Designing an antibody Fv against a halobacterial output domain

Target, a halobacterial output domain-containing protein: MYEYELDDDEPPSEGIPMVVAAVEDCSLTEMTQLGKRIDPDALNRLLEEAPDDEMRVRFRYSGYGVSVTCDEVRVDEAPADFP

Starting Fv: VH: DVQLQESGPSLVKPSQTLSLTCSVTGDSITRRPWSWIRKFPGNRLEYMGFVLSTGHPFYNPSLKSRISITRDTSKNQYYLDLNSVTTEDTATYYCANRPLEYWGQGTLVTVSA VL: DIVLTQSPATLSVTPGNSVSLSCRASQSVYRYLHWYQQKSHESPRLLIKYADKLASGIPSRFSGSGSGTDFTLSINSVETEDFGMYFCQQSGLTHSTFGGGTKLEIK

Predicted complex (target, then binder):
Amino acid sequence: MYEYELDDDEPPSEGIPMVVAAVEDCSLTEMTQLGKRIDPDALNRLLEEAPDDEMRVRFRYSGYGVSVTCDEVRVDEAPADFP
Amino acid sequence: DVQLQESGPSLVKPSQTLSLTCSVTGDSITRRPWSWIRKFPGNRLEYMGFVLSTGHPFYNPSLKSRISITRDTSKNQYYLDLNSVTTEDTATYYCANRPLEYWGQGTLVTVSA
Amino acid sequence: DIVLTQSPATLSVTPGNSVSLSCRASQSVYRYLHWYQQKSHESPRLLIKYADKLASGIPSRFSGSGSGTDFTLSINSVETEDFGMYFCQQSGLTHSTFGGGTKLEIK
């Protein structure tokens, strides 16, 4: 489990690739674009309109389970072995 | 109330390492990402990299072999090291938060023999 | 790298007229496009974040629009204090990049 606290000005969709890249220990340019998995604008609007403890979105991204609220991004630390 | 200030040498010789410090007040460097940006003569801006609130750095691929961004959380400072500089690294260097809302005043670094 | 192409390179305008500045991305950046103003001897100042959100303390004559690859910064009724350089910046999808800038100057 890797947890990252989002700042008030930090949209969830920008945090997700950064956290996953940190877990992978890779560059952002090596990451699949988040938009291929989930619409980043829609994700941000959804979470912005709901209090953080009342809305949590989960999806797979880059081989990890991602769980996100307006306040944090969580990533499972034990990814499946991928090439 | 967030303030950033760059400090370091204004003149560096070719082949040496450029080392800069950003001192942050009004916020903790462990609560958000912090960036380095430079502006070349001729008004071209380059995003050099940033460090996450957790300490993990991300670098511009064009600088990856030469750049290091680190921090000292006890001093609330983060640092830029750029190795093997040439005259093409002459620029004004800025520190900023991410998403670049608060900027330091910038420091001109000249690389010259 | 995502390349941001700003046009025109220089825009001459008489104060009181309105202008639009263009930023075009080499691939979709969704709404992760921000606009900055930089005057001589100053640090950049954030004007517009996320395509169309006005930054704190920025006059309402500034506005932004667009998504995907084509973005516009509009200045209604340009004032003498608005002359300077304008840059776009993309964030959050790959490493961040800036456009080459548009110089807004008095005609």

Numbering runs sequentially along each chain, not by an antibody scheme. Binder residues are marked heavy or light; all others are the target's. Every structure and outcome here is computed, with no experimental confirmation.

The site combines an acidic loop (Asp7, Asp9, Glu10), a helix bearing Glu14, Met18, Ala21 and Ala22, and a stretch from Leu28 to Glu48. Initially, the heavy chain covers Met18 and Leu28, while the light chain reaches Glu14, Gln33 and Pro40.

The first candidate is heavy P99Q + light G92D + light H95Y. Heavy Pro99 has no steady contact, light Gly92 grazes Glu14 and Pro17, and light His95 brushes Thr29. How does this alter recognition of the target?

Result: Predicted recognition improves, and this becomes the running best. Heavy Gln99 hydrogen-bonds to the Asp9 backbone, light Asp92 hydrogen-bonds to Gln33, and light Tyr95 rests on Thr29. Filling underused positions probably helps, though the three contributions cannot be separated.

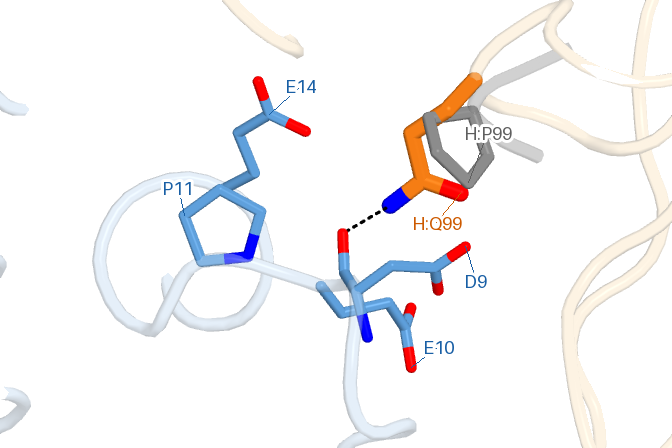
Heavy P99Q near Asp9, Glu10 and Glu14, with the old side chain gray, the new one orange and target residues blue. Throughout, dashed lines are the polar contacts of just the one model drawn; some don't hold up in repeat predictions, and the text doesn't count them.

Next comes heavy F50L + light T94A. Heavy Phe50, in CDR-H2, lies against Met18 and Leu28, and light Thr94 against Met31. Does the pair make the binder less effective?

Result: Yes, far less effective in the prediction, so the running best stands. Heavy Leu50 only skims Met18, and light Ala94 has no steady partner. The smaller side chains probably leave hydrophobic surface uncovered.

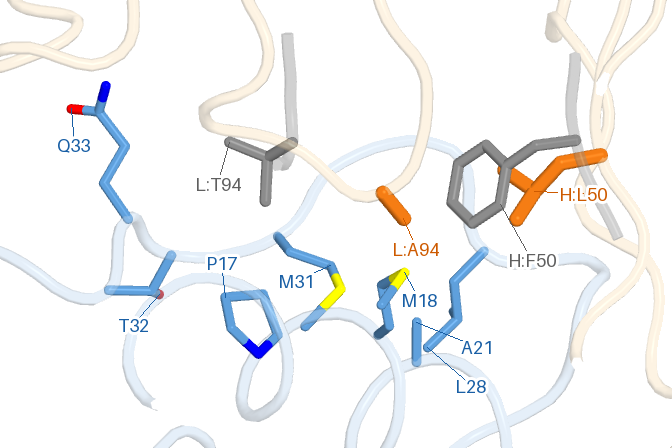
Heavy F50L + light T94A with Met18, Leu28 and Met31.

Consider heavy S53T + heavy R98L + light L93V. Heavy Ser53 grazes Tyr4 and Glu5, heavy Arg98 forms a salt bridge with Glu14 and leans on Met18, and light Leu93 touches Pro17. Do these substitutions loosen the hold on the target?

Result: Yes, the predicted hold is greatly reduced, and they are dropped. The complex cannot be modelled reliably, leaving no contacts to interpret. Removing a positive charge beside Glu14 is a plausible but untested cause.

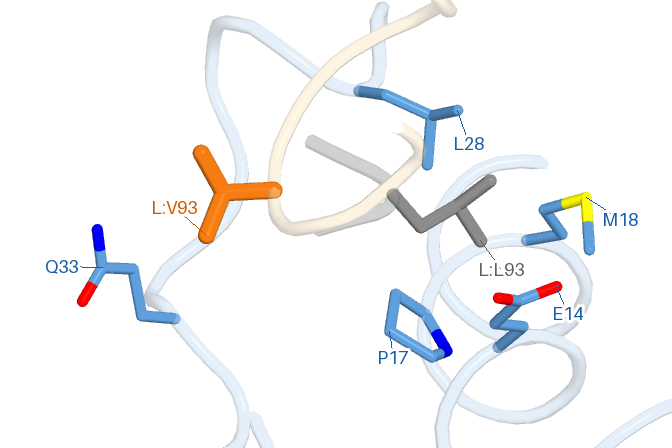
Light L93V with Pro17, Met18 and Gln33.

In heavy P33H + heavy F58I, the outgoing proline touches Glu10, and the phenylalanine spans Met18, Ala21, Ala22 and Leu28. If we make both, do we lose affinity?

Result: Yes, predicted affinity falls sharply, and neither is kept. Heavy His33 hydrogen-bonds to Tyr4, but heavy Ile58 retains only Leu28, and heavy Gln99 loses its bond to Asp9. A branched side chain seems a poor replacement for a broad ring across the helix.

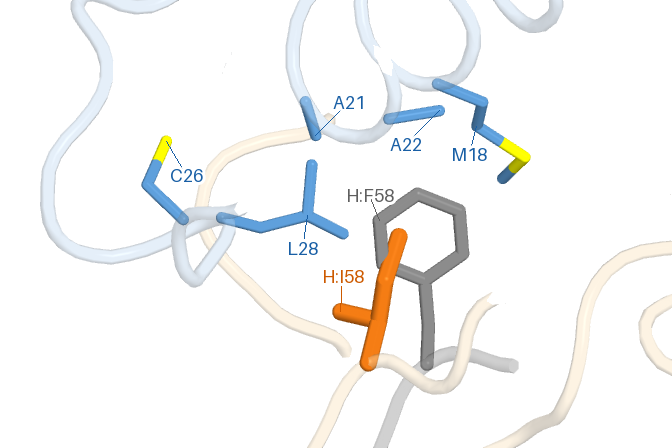
Heavy F58I with Met18, Ala21, Ala22 and Leu28.

Now take heavy P33N + light T94G, where the proline again starts against Glu10 and the threonine against Met31. How is binding affected?

Result: Positively, by prediction, giving a new running best. Heavy Asn33 hydrogen-bonds to both Tyr4 and Glu10, and heavy Gln99 gains a bond to Asp7, although heavy Arg32 loses its salt bridge there. Light Gly94 only skirts Leu28 and Thr29. The compact amide plausibly suits its polar neighbours, but glycine's flexibility could also contribute.

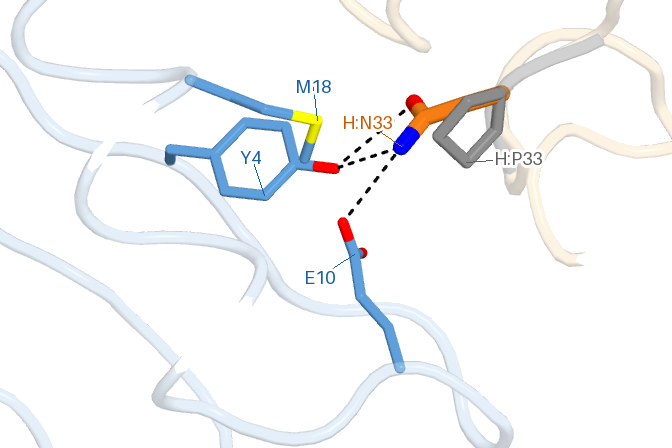
Heavy P33N with Tyr4, Glu10 and Met18.

Heavy F58Y + light Y50F adds one hydroxyl and removes another. Heavy Phe58 covers Met18, Ala21, Ala22 and Leu28; light Tyr50 lies against Pro11 and hydrogen-bonds to Glu14. Is this candidate worth synthesizing for tighter binding?

Result: No, it is predicted to bind far worse and is set aside. Heavy Tyr58 bonds to the Met18 backbone but leaves both alanines, while light Phe50 keeps only Pro11. As with isoleucine, lost coverage of the alanines may matter, as may the lost bond to Glu14.

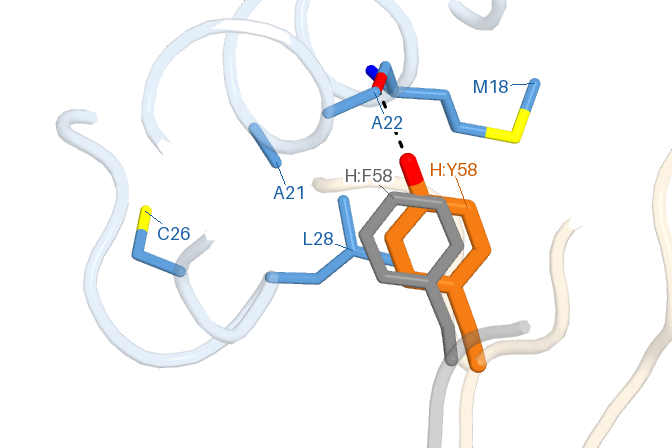
Heavy F58Y with Met18, Ala21, Ala22 and Leu28.

Light G94Q + light Y95H changes adjacent CDR-L3 residues. The glycine grazes Leu28 and Thr29, and the tyrosine sits firmly on both. How does recognition change?

Result: Predicted recognition worsens, so the running best is retained. Both new side chains merely brush those residues. The smaller, more polar histidine probably covers them less well, and glutamine adds nothing to compensate.

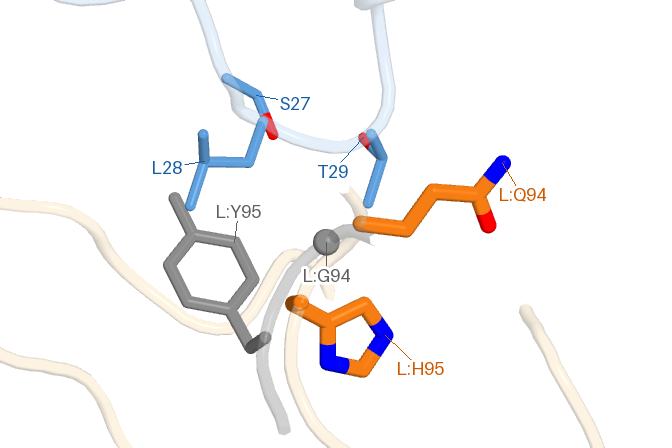
Light G94Q + light Y95H with Ser27, Leu28 and Thr29.

The next candidate is heavy L52I + light Y32L + light Y50R + light L93N. Heavy Leu52 touches Tyr4 and Met18. Light Tyr32 bonds to Ser13 and Asn44 and lies against Glu14 and Pro40. Light Tyr50 contacts Pro11 and Glu14, and light Leu93 touches Gln33. Is the binder made less effective?

Result: No, it is predicted to be more effective and becomes the running best. Heavy Ile52 keeps the same partners, while light Leu32 keeps only Pro40. Light Arg50 forms a salt bridge with Glu48, and light Asn93 bonds to the backbone of Met31, Thr32 and Leu34. Heavy Gln99 trades its bonds to Asp7 and Asp9 for one to Glu14, where heavy Arg98 swaps its salt bridge for a backbone bond. Added positive charge should suit this acidic target, but no substitution is isolated.

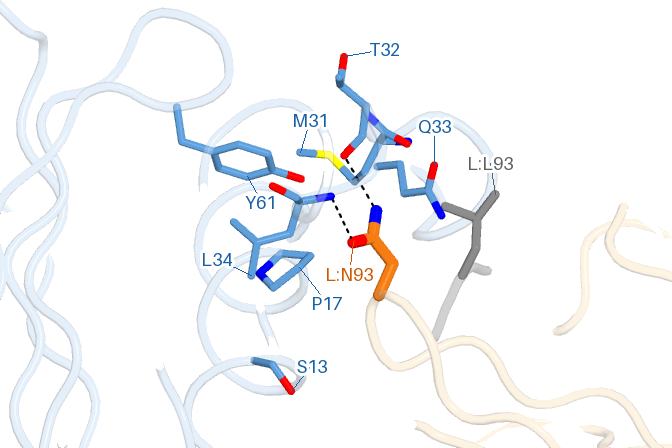
Light L93N with Met31, Thr32, Gln33 and Leu34.

In heavy R32N + light L32Y, the outgoing arginine pairs with Asp9 and the leucine rests on Pro40. Does this reduce the binder's hold?

Result: Yes, the modelled hold is much weaker, and both are discarded. Light Tyr32 bonds to Asn44 and the Pro40 backbone, but heavy Asn32 only grazes Asp7, and light Arg50 loses Glu48. The lost salt bridges probably outweigh the new hydrogen bonds.

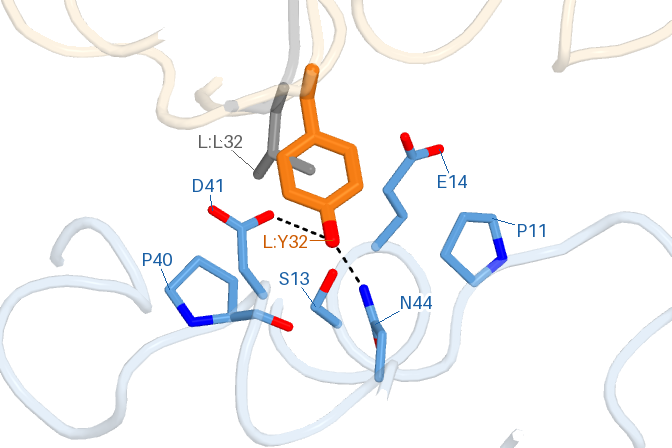
Light L32Y with Pro40, Asp41 and Asn44.

Consider heavy H56I + heavy Q99R + light Y30W + light G94Q. Heavy His56 touches Ala22, and heavy Gln99 touches Asp9 and bonds to Glu14. Light Tyr30 lies along Gln33, Gly35 and Pro40, bonding to the Gly35 backbone, while light Gly94 skims Glu14 and Leu28. Do we lose affinity?

Result: Yes, computed affinity drops steeply, and the running best stays. Heavy Ile56 leaves Ala22, and heavy Arg99 bonds to the Asp9 backbone instead of Glu14. Light Trp30 keeps the packing without the hydrogen bond, and light Gln94 meets Leu28. Heavy Arg32 also loses Asp9, so the new arginine may compete with it rather than add attraction.

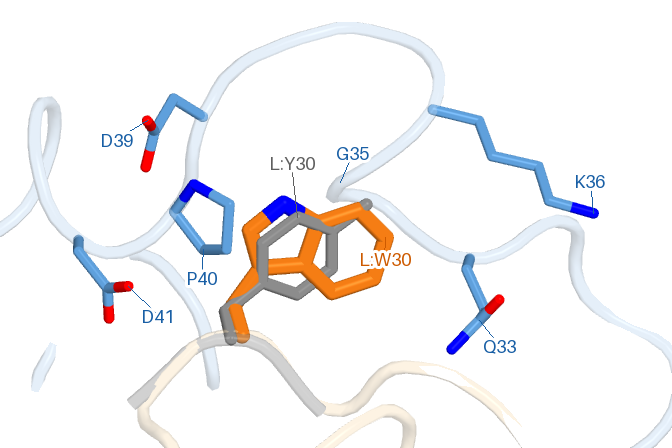
Light Y30W with Gln33, Gly35 and Pro40.

Heavy S53F + light L32E replaces a serine that brushes Tyr4 and a leucine seated on Pro40. What happens to binding?

Result: It is affected negatively in the prediction, and the pair is dropped. Heavy Phe53 gains packing against Tyr4 and Glu5, but light Glu32 sits near Glu14 and Asp41. Repulsion between like charges is the likely cost.

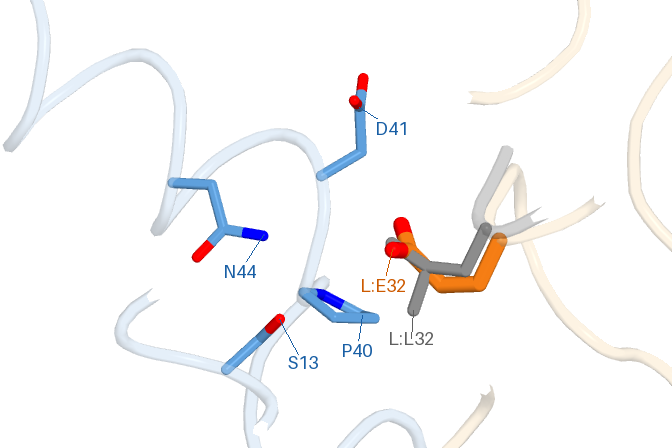
Light L32E with Pro40, Asp41 and Asn44.

Next is heavy I52V + heavy T54D + light S91Y. Heavy Ile52 contacts Tyr4 and Met18, heavy Thr54 grazes Tyr2, and light Ser91 hydrogen-bonds to Glu14. Is it worth making for tighter binding?

Result: No, it is expected to bind worse, and the running best stands. Heavy Val52 keeps both partners, heavy Asp54 finds no steady one, and light Tyr91 presses on Glu14 without the bond. Heavy Arg98 regains its Glu14 salt bridge, but light Arg31 and light Arg50 now lie near Arg45. That repulsion and the lost bond may explain the decline.

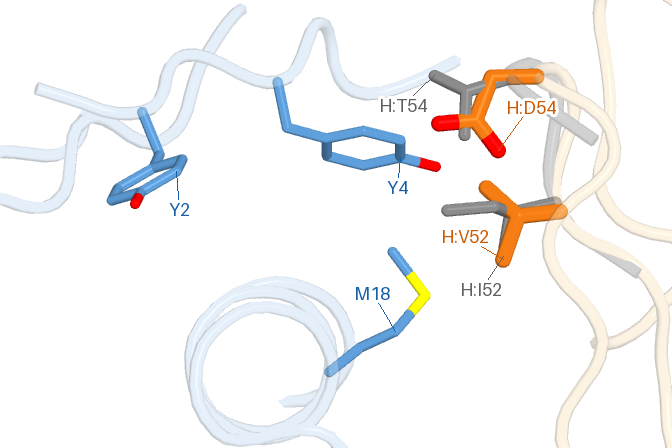
Heavy I52V + heavy T54D with Tyr2, Tyr4 and Met18.

Take heavy Q99M + light N93L + light G94F. The glutamine contacts Asp9 and Glu14, the asparagine bonds to the backbone around Thr32, and the glycine skims Glu14 and Leu28. How is recognition altered?

Result: Predicted recognition worsens greatly, and nothing is carried forward. No trustworthy binding arrangement emerges, so contacts cannot explain why. Methionine may be unwelcome among acidic residues, or phenylalanine may crowd the loop.

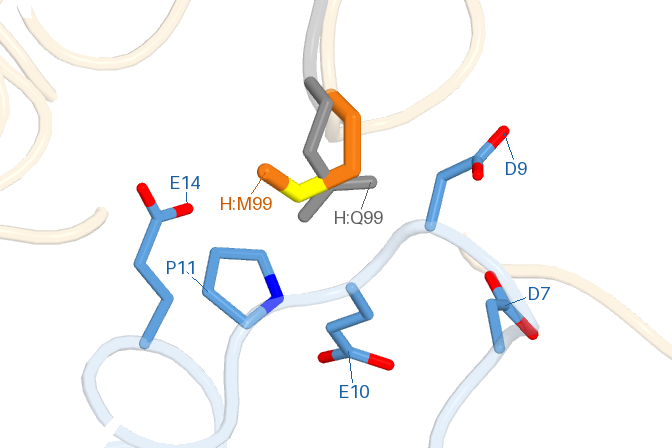
Heavy Q99M with Asp9, Glu10 and Glu14.

In heavy E101Q + light N93V, the glutamate sits close to the like-charged Asp9. The asparagine touches Pro17 and Gln33 and bonds to the backbone of Met31, Thr32 and Leu34. Does the binder become less effective?

Result: No, it is modelled as more effective and takes over as the running best. Heavy Gln101 only grazes Asp9, and light Val93 rests on Gln33. Heavy Arg32 gains a salt bridge with Asp7, while heavy Arg98 loses one with Glu10. Relieved repulsion is a likely reason. The asparagine's bonds prove dispensable here, and valine's earlier poor showing may reflect its companion substitutions.

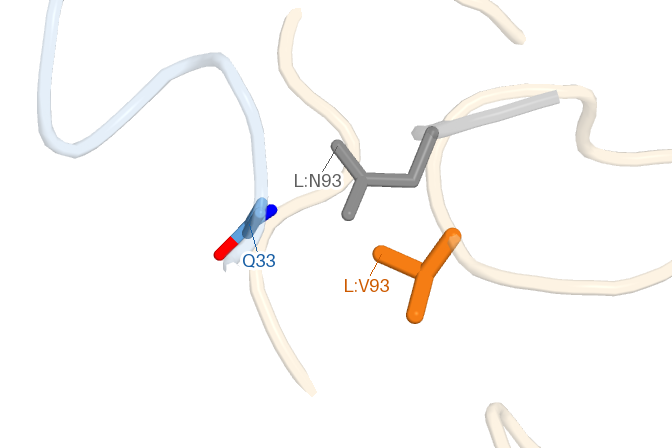
Light N93V beside Gln33, with the old binder laid onto the new pose.

Now consider heavy T54S + heavy Q99G + heavy Q101R + light L32Y. Heavy Thr54 grazes Tyr2, heavy Gln99 lies against Asp9 and Glu10 and bonds to Glu14, heavy Gln101 brushes Asp9, and light Leu32 rests on Pro40. Is the hold reduced?

Result: Yes, the predicted hold is far weaker, so the running best remains. Heavy Ser54 and heavy Gly99 have no steady contacts, and heavy Arg101 still only brushes Asp9. Light Tyr32 adds a bond to Asn44, but heavy Asn33 loses Glu10. Removing the glutamine at heavy 99 probably unsettles the polar network along the acidic loop.

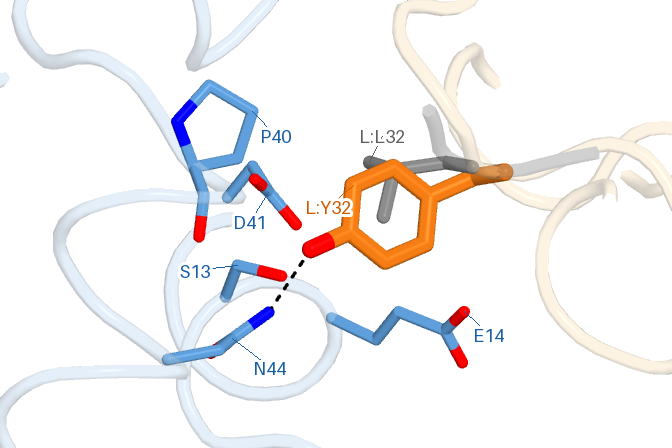
Light L32Y with Glu14, Pro40 and Asn44.

The overall best is the candidate that introduced heavy E101Q + light N93V. It is predicted to bind far better than the start, with a confidently modelled interface. Altogether it carries heavy P33N + L52I + P99Q + E101Q and light Y32L + Y50R + G92D + L93V + T94G + H95Y.

Final Fv: VH: DVQLQESGPSLVKPSQTLSLTCSVTGDSITRRNWSWIRKFPGNRLEYMGFVISTGHPFYNPSLKSRISITRDTSKNQYYLDLNSVTTEDTATYYCANRQLQYWGQGTLVTVSA VL: DIVLTQSPATLSVTPGNSVSLSCRASQSVYRLLHWYQQKSHESPRLLIKRADKLASGIPSRFSGSGSGTDFTLSINSVETEDFGMYFCQQSDVGYSTFGGGTKLEIK

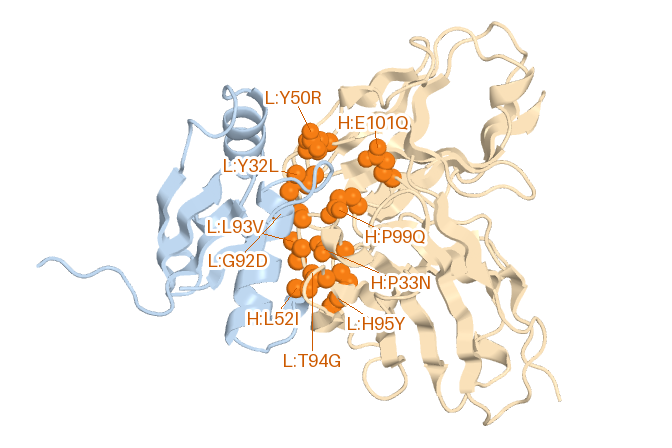
The final complex, with the target pale blue, the binder pale orange and side chains that differ from the start as orange spheres.

Because substitutions came in groups, each preference is an inference. Over Met18, Ala21, Ala22 and Leu28, the predictions favor broad hydrophobic cover: phenylalanine at heavy 50 and 58, supported by isoleucine at heavy 52 and tyrosine at light 95. Along Asp7, Asp9, Glu10 and Glu14, they favor hydrogen-bond donors: arginine at heavy 32 and 98, asparagine at heavy 33, glutamine at heavy 99 and serine at light 91. Elsewhere they favor light Arg50 facing Glu48, light Asp92 bonding to Gln33, light Tyr30 and light Leu32 on Pro40, and glycine at light 94.

The predictions disfavor acidic side chains at heavy 101 and light 32, replacing the central phenylalanines, and giving up heavy Gln99. Nor do they reward arginine everywhere: on this acidic target, positive charge appears most useful where it reaches a carboxylate without displacing another partner.